The target was the two-component response regulator yesN from Paenibacillus.

Target (residues cited without a prefix): MTDETFVQYRIKKRMEKAKKLLAIPHYKITDISFEVGYADHPHFTKTFKKVTGRTPSEYRELLGIE

Starting antibody Fv (heavy chain H: and light chain L:, each numbered sequentially): VH: QVQLQESGPGLVKPSETLSLTCTVSGGSISNSNFAWGWIRQPPGKGLEWIGSILDSGTTYYNPSLKSRVTISVDTSKNQFSLKMNSMTAADTAVYYCARQFALLLAESGGYNLTLLEYWGQGTLVTVSS VL: QSALTQPPSVSGAPGQRVAISCTGSSANIGAGSPVHWYQQLPRTAPKLLIYGRKRRASGVPDRFSGSQSGTSASLVITGLQPEDEADYFCQSYDRRLNAQVFGTGTKVTVL

Here is the predicted structure of the unmutated complex.
């Protein structure tokens, strides 16, 4: 109960931060992954897609910067 | 998996208010990644975006329609709604609800709305005396 | 005055290539707003086909492709199939109109 709620809250906050960083032109997705707390870039990509329905690169493309 | 279904009257008299509801199933409307939109299509014609709403209640309206449109959300019922005042024959159309993708903007704290991934089946609204 | 203009119709025989243009302006496609494409089969709702200029939605065959350059976008269907007979609409954001805008629509006829 509390541990799953805390984990989901942390993921939500990390993904919110990731969305803001993706809006910065030329900020490497691997650097964003590390900055929001993921050492494993594929894990970040899968989690981001699970939460948002899009990969980080797709999200950036929709913003019109890639 | 997400499904959207429009409901409301199919016939509206001139000068009256259209009221439609979209019921969302297979997913929660309370999700900051999405906006919930209304689009219409006059018979045999193209598509016009009416407006969209976030789960927070923040609305985005087509400025050409804004003066007579109100979109609302009820997260407890997993529904969102359209009211359009002062209906005329030109408003006869199929009305669709849809889930729209919402992009968080870094500086403004607002959202950039984009693709419409899941659509309802549409409901024909005829404006006739 | 549509913000995004498409040819009213295009046609091709099965197996052929057709292309659908979506012509915009500096206020929409020319400002870098990505173009999305929708397929509308007769008497059905639009279905997302191509998004973010060139990405195919889930389940969309690779004979559908999109591109965007300058103030225009293009949807190309290769290996045209009878089931591709539908209306096709482009969509983008227009910052002069402050609105999501759809193209005028193109009817694809399979001969």

All structures and outcomes here were predicted by computation and judged at the interface, not measured.

Round 1 tried H:N33F/F34Q and L:K54R. H:Asn33 had hydrogen-bonded to Lys19 and the Val51 backbone while resting against Thr52; H:Phe34 had grazed Thr52, and L:Lys54 Glu61. Predicted affinity was much lower than for the starting design. No reliable pose emerged, though losing the asparagine's hydrogen bonds was a plausible cause.

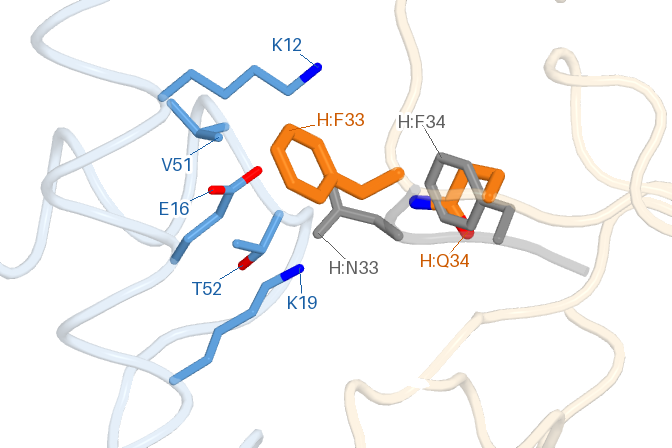
H:N33F/F34Q near Lys19, Val51 and Thr52, with old side chains gray, new ones orange and target residues blue. Dashes in these pictures mark polar contacts in a single prediction; a bond that most other predictions lack is treated as absent in the text.

Round 2 paired H:F101Y with L:Y51R. H:Phe101 had nestled among Thr52, Arg54, Tyr59 and Leu62, and framework residue L:Tyr51 had hydrogen-bonded to Arg54 and Glu58. The predicted effect was negative. H:Tyr101 kept the packing and bonded to the Thr52 backbone. L:Arg51 formed a salt bridge with Glu58 but lay near Arg54, where repulsion may have outweighed these gains.

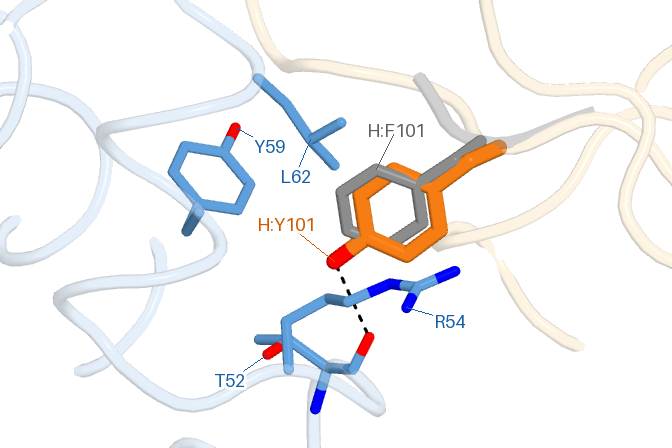
H:F101Y among Thr52, Arg54, Tyr59 and Leu62.

Round 3 introduced H:A102I/T114W in CDR-H3, where the alanine had brushed Tyr59 and the threonine Leu62. Predicted affinity fell sharply. The complex could not be modelled with confidence; perhaps the larger side chains lacked room.

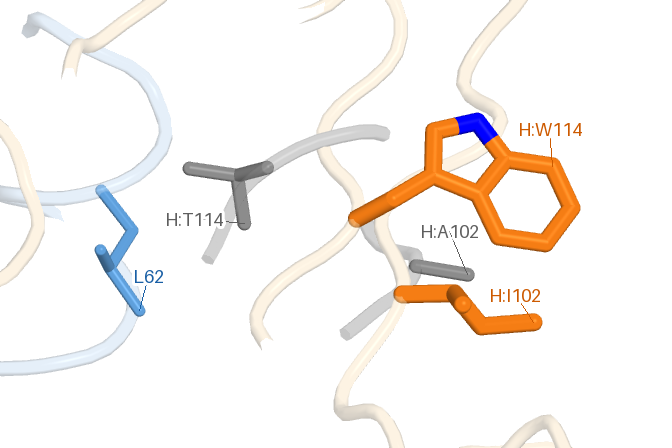
H:A102I/T114W beside Leu62.

Round 4 combined H:F34Y, at the edge of Thr52, with L:R55Y in CDR-L2. L:Arg55 had hydrogen-bonded to Ser57 and formed salt bridges with Glu58 and Glu61. Predicted affinity was higher, and this became the running best. H:Tyr34 remained peripheral, while L:Tyr55 lay against both glutamates. L:Tyr51 gained packing against Glu58 but lost its hydrogen bond to Arg54. Aromatic packing may have suited this helix better than charge pairing.

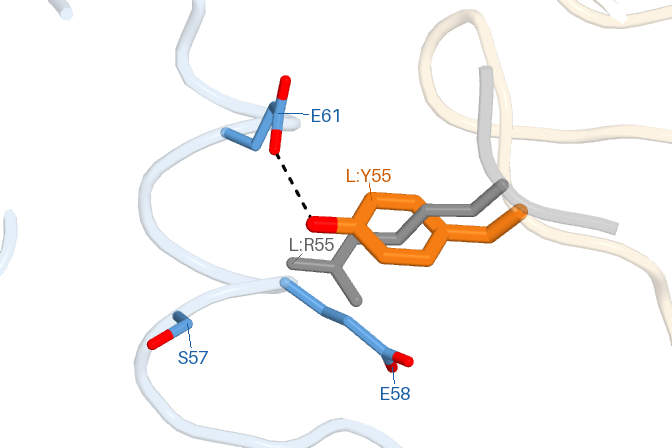
L:R55Y beside Ser57, Glu58 and Glu61.

Round 5 made H:N31S/A106F and L:Y55R/R96S. L:Tyr55 had covered Glu58 and Glu61, H:Ala106 had skimmed Lys20 and Ala23, and the others had no lasting contact. The predicted effect was strongly negative. H:Phe106 pressed against Lys20 and Ala23, and L:Arg55 regained its salt bridges, but H:Phe101 lost its packing with Thr52, as did L:Tyr51 with Glu58. The added contacts may have come at the expense of the central fit.

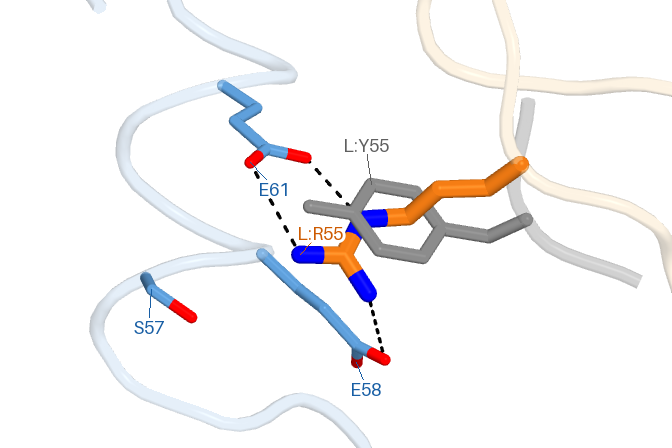
L:Y55R beside Ser57, Glu58 and Glu61.

Round 6 altered CDR-H3 with H:L103V/N112S/L115F. H:Leu103 had touched Tyr59, Leu62 and Leu63, H:Leu115 had touched Arg54 and Leu62, and H:Asn112 had no regular partner. Predicted affinity rose, and all three changes were kept. H:Val103 and H:Phe115 retained those partners. H:Thr114 now met Leu62, L:Pro34 reached Gly64, and L:Tyr51 recovered its bond to Arg54. Redistributing hydrophobic bulk probably seated the loop more snugly.

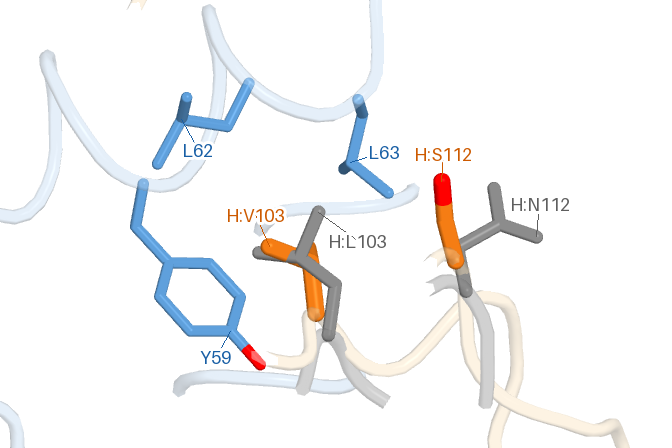
H:L103V/N112S with Tyr59, Leu62 and Leu63.

Round 7 tested H:L104S and L:G32D. H:Leu104 had lain along Lys19 and Lys20, its backbone bonded to Tyr59, and L:Gly32 had grazed Gly64. Predicted affinity was about unchanged, so the running best stood. H:Ser104 kept only the backbone bond, while L:Asp32 settled against Gly64, possibly offsetting the lost packing.

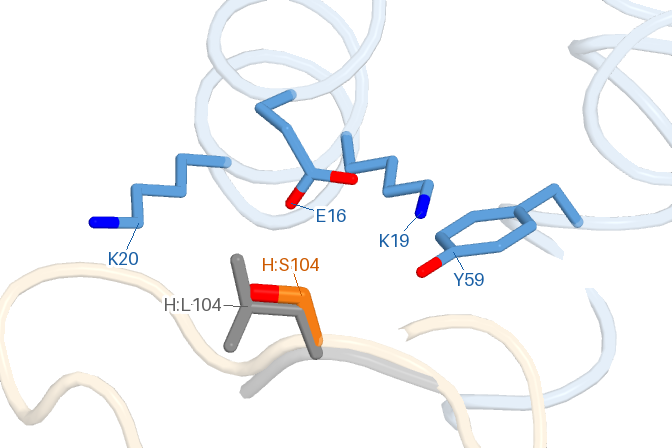
H:L104S near Glu16, Lys19, Lys20 and Tyr59.

Round 8 brought in H:N33Y and L:P34W. The asparagine had bonded to Lys19 and Val51, and the proline had rested on Leu62 and Gly64. The predicted effect was large and negative. No dependable pose was found, but either ring could have crowded a site suited to a compact residue.

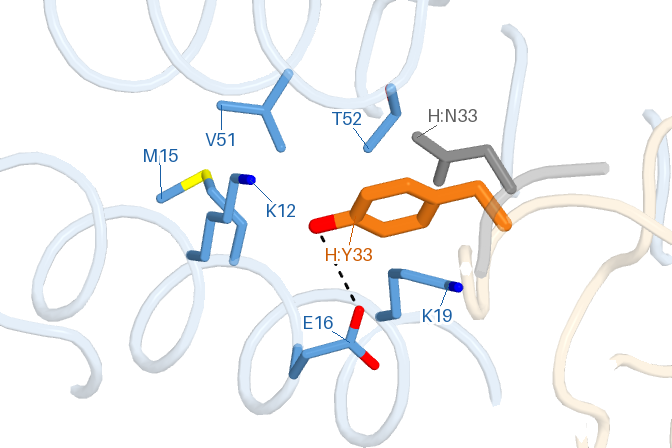
H:N33Y near Lys19, Val51 and Thr52.

Round 9 applied H:V103I and L:R53H/Y55R. H:Val103 had contacted Tyr59, Leu62 and Leu63, and L:Arg53 had brushed Glu61 and Gly64. L:Tyr55, still against both glutamates, by now also hydrogen-bonded to Glu61. Predicted affinity came out lower. H:Ile103 kept its partners, L:His53 reached Ile65 and L:Arg55 formed its salt bridges. However, H:Thr114 lost packing with Leu62 and L:Tyr51 with Glu58, suggesting a looser fit.

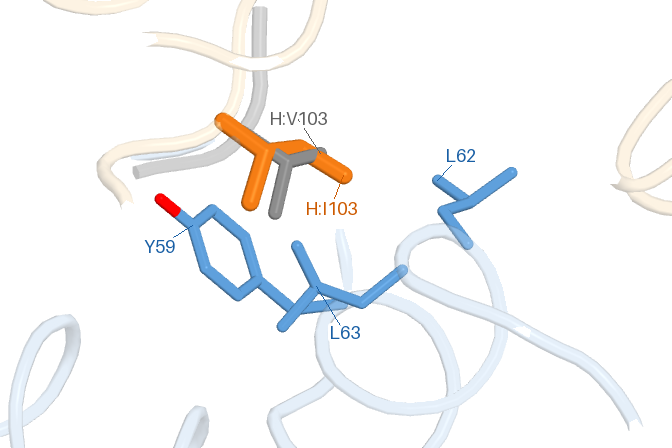
H:V103I against Tyr59, Leu62 and Leu63.

Round 10 combined H:N33W/L104I/F115V with L:H36F. H:Asn33 had bonded to Lys19 and Val51, H:Leu104 had lined Lys19 and Lys20, H:Phe115 had covered Arg54 and Leu62, and L:His36 had skimmed Leu62. Predicted affinity dropped steeply. The pose was too uncertain to interpret, although an aromatic replacement for H:Asn33 was again a suspect.

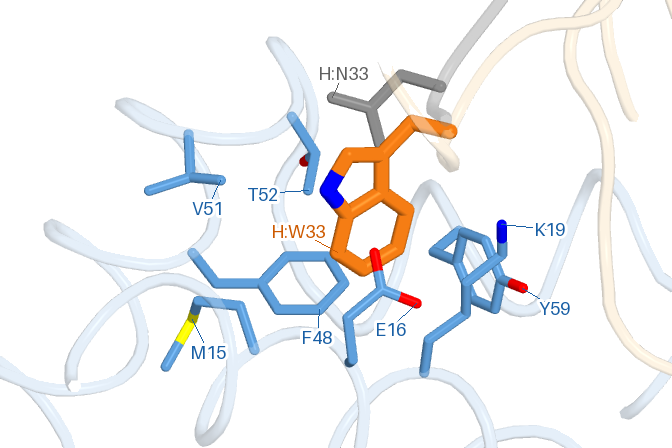
H:N33W near Lys19, Phe48, Val51, Thr52 and Tyr59.

Round 11 made H:F101L/V103I/L104D, at residues that had surrounded Tyr59 and reached Leu62, Leu63, Lys19 and Lys20. A strongly negative effect was predicted, with no trustworthy pose. Removing an aromatic ring and placing a charge by this hydrophobic patch may both have hurt, despite the nearby lysines.

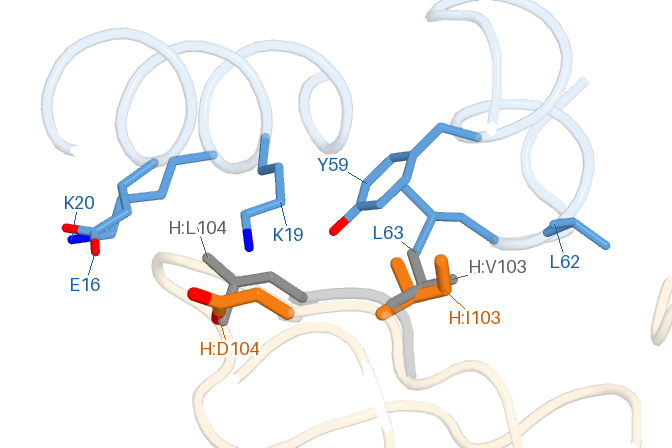
H:V103I/L104D with Lys19, Lys20, Tyr59, Leu62 and Leu63.

Round 12 tried H:V103L/L104P and L:Y55R. The heavy-chain pair had flanked Tyr59, with H:Leu104 bonded to it through the backbone, and L:Tyr55 had engaged Glu58 and Glu61. Predicted affinity was far lower. H:Leu103 and H:Pro104 kept their packing, but the backbone bond vanished, probably because proline has no amide hydrogen. L:Arg55 restored its salt bridges, while L:Tyr51 lost Glu58 and H:Thr114 lost Leu62, so several losses may have contributed.

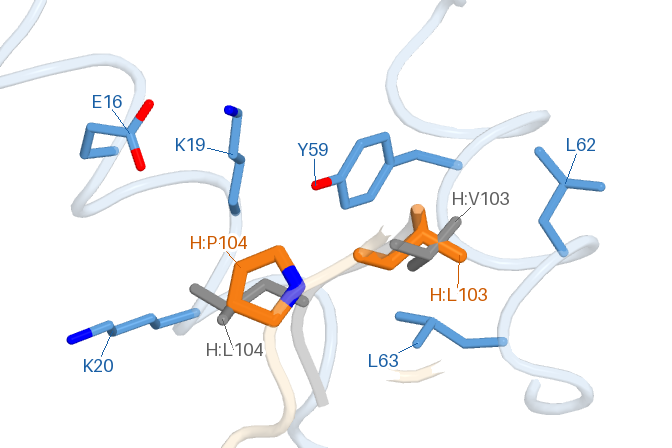
H:V103L/L104P with Lys19, Lys20, Tyr59, Leu62 and Leu63.

Round 13 joined H:L104N to L:A31S/Y51D/Y55K. The leucine had lined Lys19 and Lys20, the tyrosines had spanned Arg54, Glu58 and Glu61, and the alanine had no stable contact. The effect on predicted affinity was negative. H:Asn104 added a hydrogen bond to Tyr59, and L:Ser31 grazed Gly64. L:Asp51 formed a salt bridge with Arg54, but H:Glu117 lost its own, and L:Lys55 brought positive charge close to that arginine. Disturbing this network likely cost more than it returned.

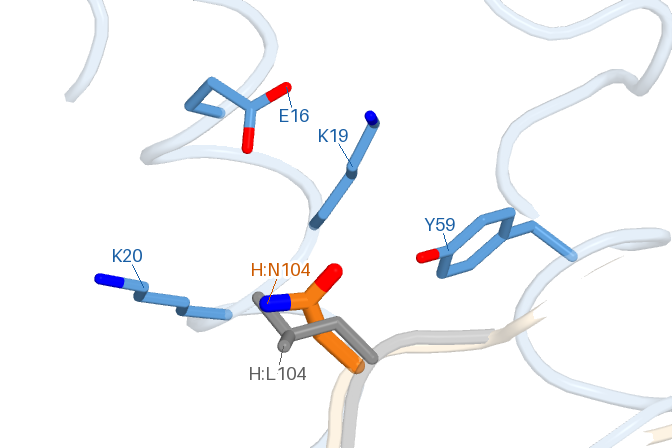
H:L104N near Glu16, Lys19, Lys20 and Tyr59.

Round 14 tested H:E107G/S108T. Only the glutamate had a regular partner, Lys20. The predicted effect was roughly neutral, and the running best remained. Neither new residue held a contact, suggesting that this one had mattered little.

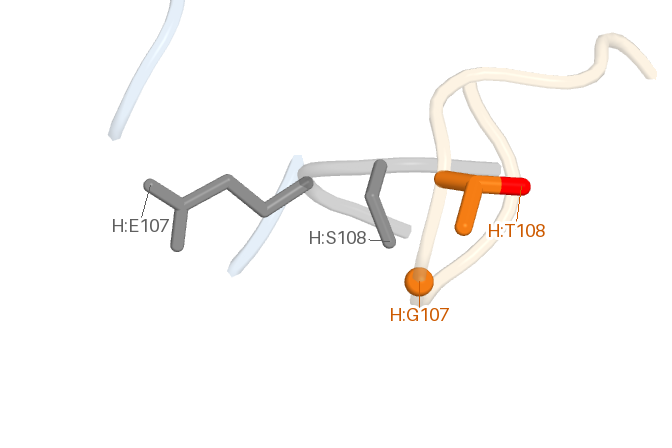
H:E107G/S108T, with the old binder laid onto the new pose.

Round 15 changed CDR-H1 with H:S32L/Y34F. H:Ser32 had hydrogen-bonded to Glu16 and Lys19, and H:Tyr34 had brushed Thr52. Predicted affinity hardly moved, and neither change was kept. H:Leu32 leaned on Glu16, perhaps compensating for the lost bonds. H:Phe34 made no lasting contact, and its tolerated return hinted that L:R55Y had driven the gain in round 4.

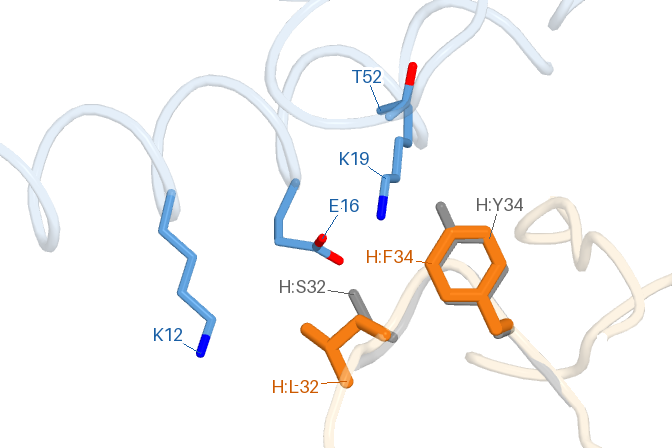
H:S32L/Y34F near Lys12, Glu16, Lys19 and Thr52.

Round 16 repeated H:E107G/S108T alongside L:Y93L/R96S in CDR-L3. Of the old residues, only H:Glu107 had consistently touched the target, at Lys20. The predicted effect was positive, and all four changes entered the running best. None of the new residues held a contact, but L:Arg95 now hydrogen-bonded to the Leu63 backbone. Since the heavy-chain pair alone had been neutral, the light-chain changes probably helped, perhaps by repositioning their loop.

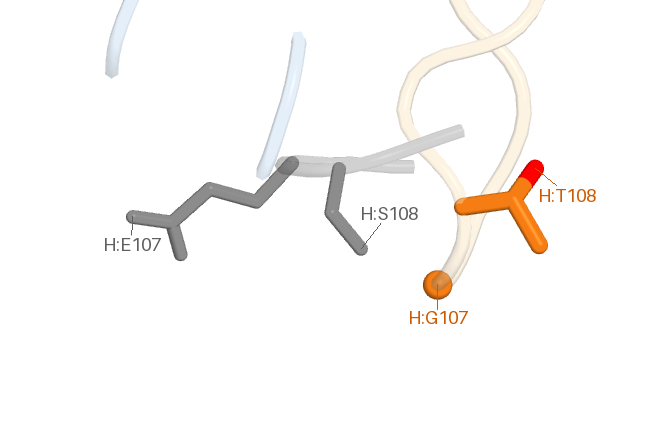
H:E107G/S108T, with the previous binder superimposed on the new pose.

Round 17 paired H:V103K with L:R95E. The valine had sat against Tyr59, Leu62 and Leu63, and the arginine had bonded to the Leu63 backbone. Predicted affinity was much lower, and the pose was unresolved. Lysine likely suited the hydrophobic patch poorly, and a charged glutamate could not donate the arginine's hydrogen bond.

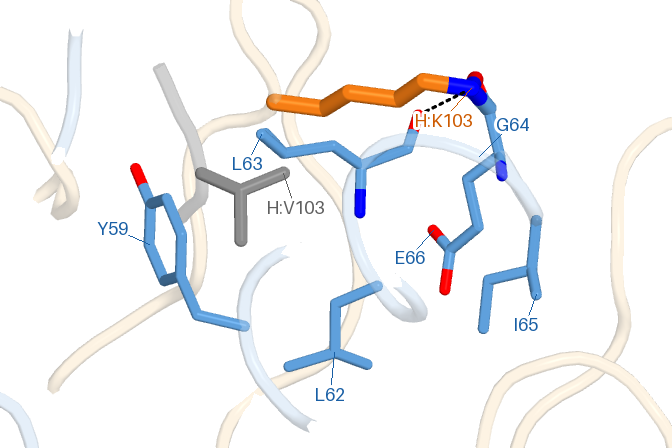
H:V103K near Tyr59 and Leu62 through Glu66.

Round 18 made H:S32G/V103L and L:R53K. H:Ser32 had bonded to Glu16 and Lys19, H:Val103 had met Tyr59, Leu62 and Leu63, and L:Arg53 had skimmed Glu61 and Gly64. Predicted affinity declined. H:Gly32 lost the bonds, H:Leu103 kept its partners and L:Lys53 grazed Glu61. L:Lys54 gained a salt bridge with Glu61, while H:Thr114 slipped off Leu62. Uncompensated hydrogen bonds and extra bulk at H:103 were both plausible causes.

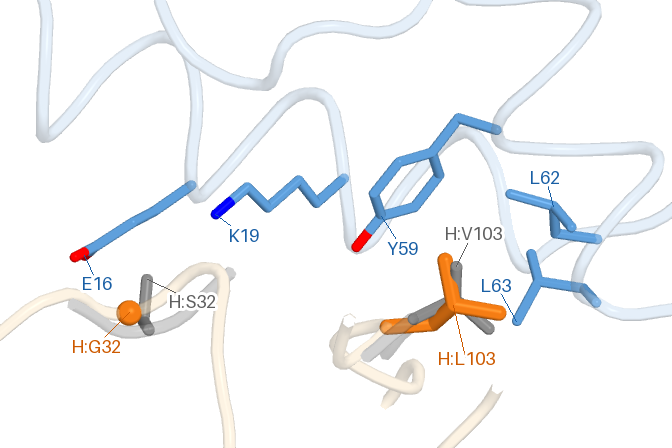
H:S32G/V103L with Glu16, Lys19, Tyr59, Leu62 and Leu63.

The overall best design came from round 16, carrying H:F34Y/L103V/E107G/S108T/N112S/L115F and L:R55Y/Y93L/R96S. Its interface was confidently modelled, and its predicted affinity was far higher than at the start.

Final design: VH: QVQLQESGPGLVKPSETLSLTCTVSGGSISNSNYAWGWIRQPPGKGLEWIGSILDSGTTYYNPSLKSRVTISVDTSKNQFSLKMNSMTAADTAVYYCARQFAVLLAGTGGYSLTFLEYWGQGTLVTVSS VL: QSALTQPPSVSGAPGQRVAISCTGSSANIGAGSPVHWYQQLPRTAPKLLIYGRKYRASGVPDRFSGSQSGTSASLVITGLQPEDEADYFCQSLDRSLNAQVFGTGTKVTVL

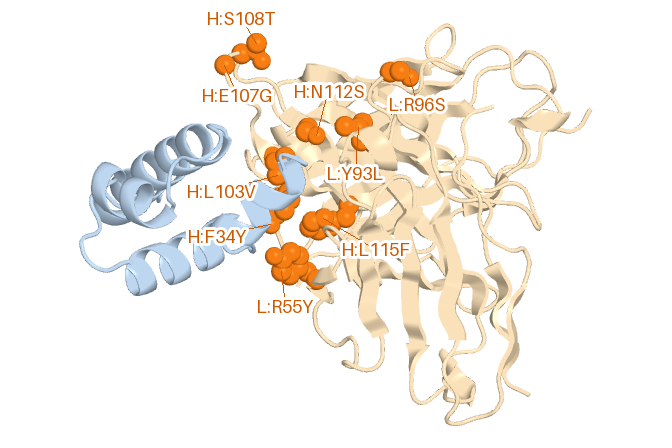
The whole final complex, with the target pale blue, the binder pale orange and side chains that differ from the start as orange spheres.

The predictions favored a hydrophobic CDR-H3 over Tyr59, Leu62 and Leu63, with aromatic H:Phe101 and H:Phe115 and compact H:Val103, supported by H:Thr114 and L:Pro34. At H:104, the backbone bond to Tyr59 appeared more important than the leucine side chain. Around this core they favored small polar residues toward Lys19, especially H:Asn33, and a hydrogen-bond donor, L:Arg95, toward the Leu63 backbone. Arg54, Glu58 and Glu61 were best met by acidic H:Glu117 and the rings and hydroxyls of L:Tyr51 and L:Tyr55.

The predictions disfavored designs with aromatics at H:33, larger or charged residues at H:103, proline or aspartate at H:104, or charges at L:51 and L:55. These changes always came with others, so their individual costs remained inferences. Still, new salt bridges repeatedly failed to raise predicted affinity when packing was lost alongside them.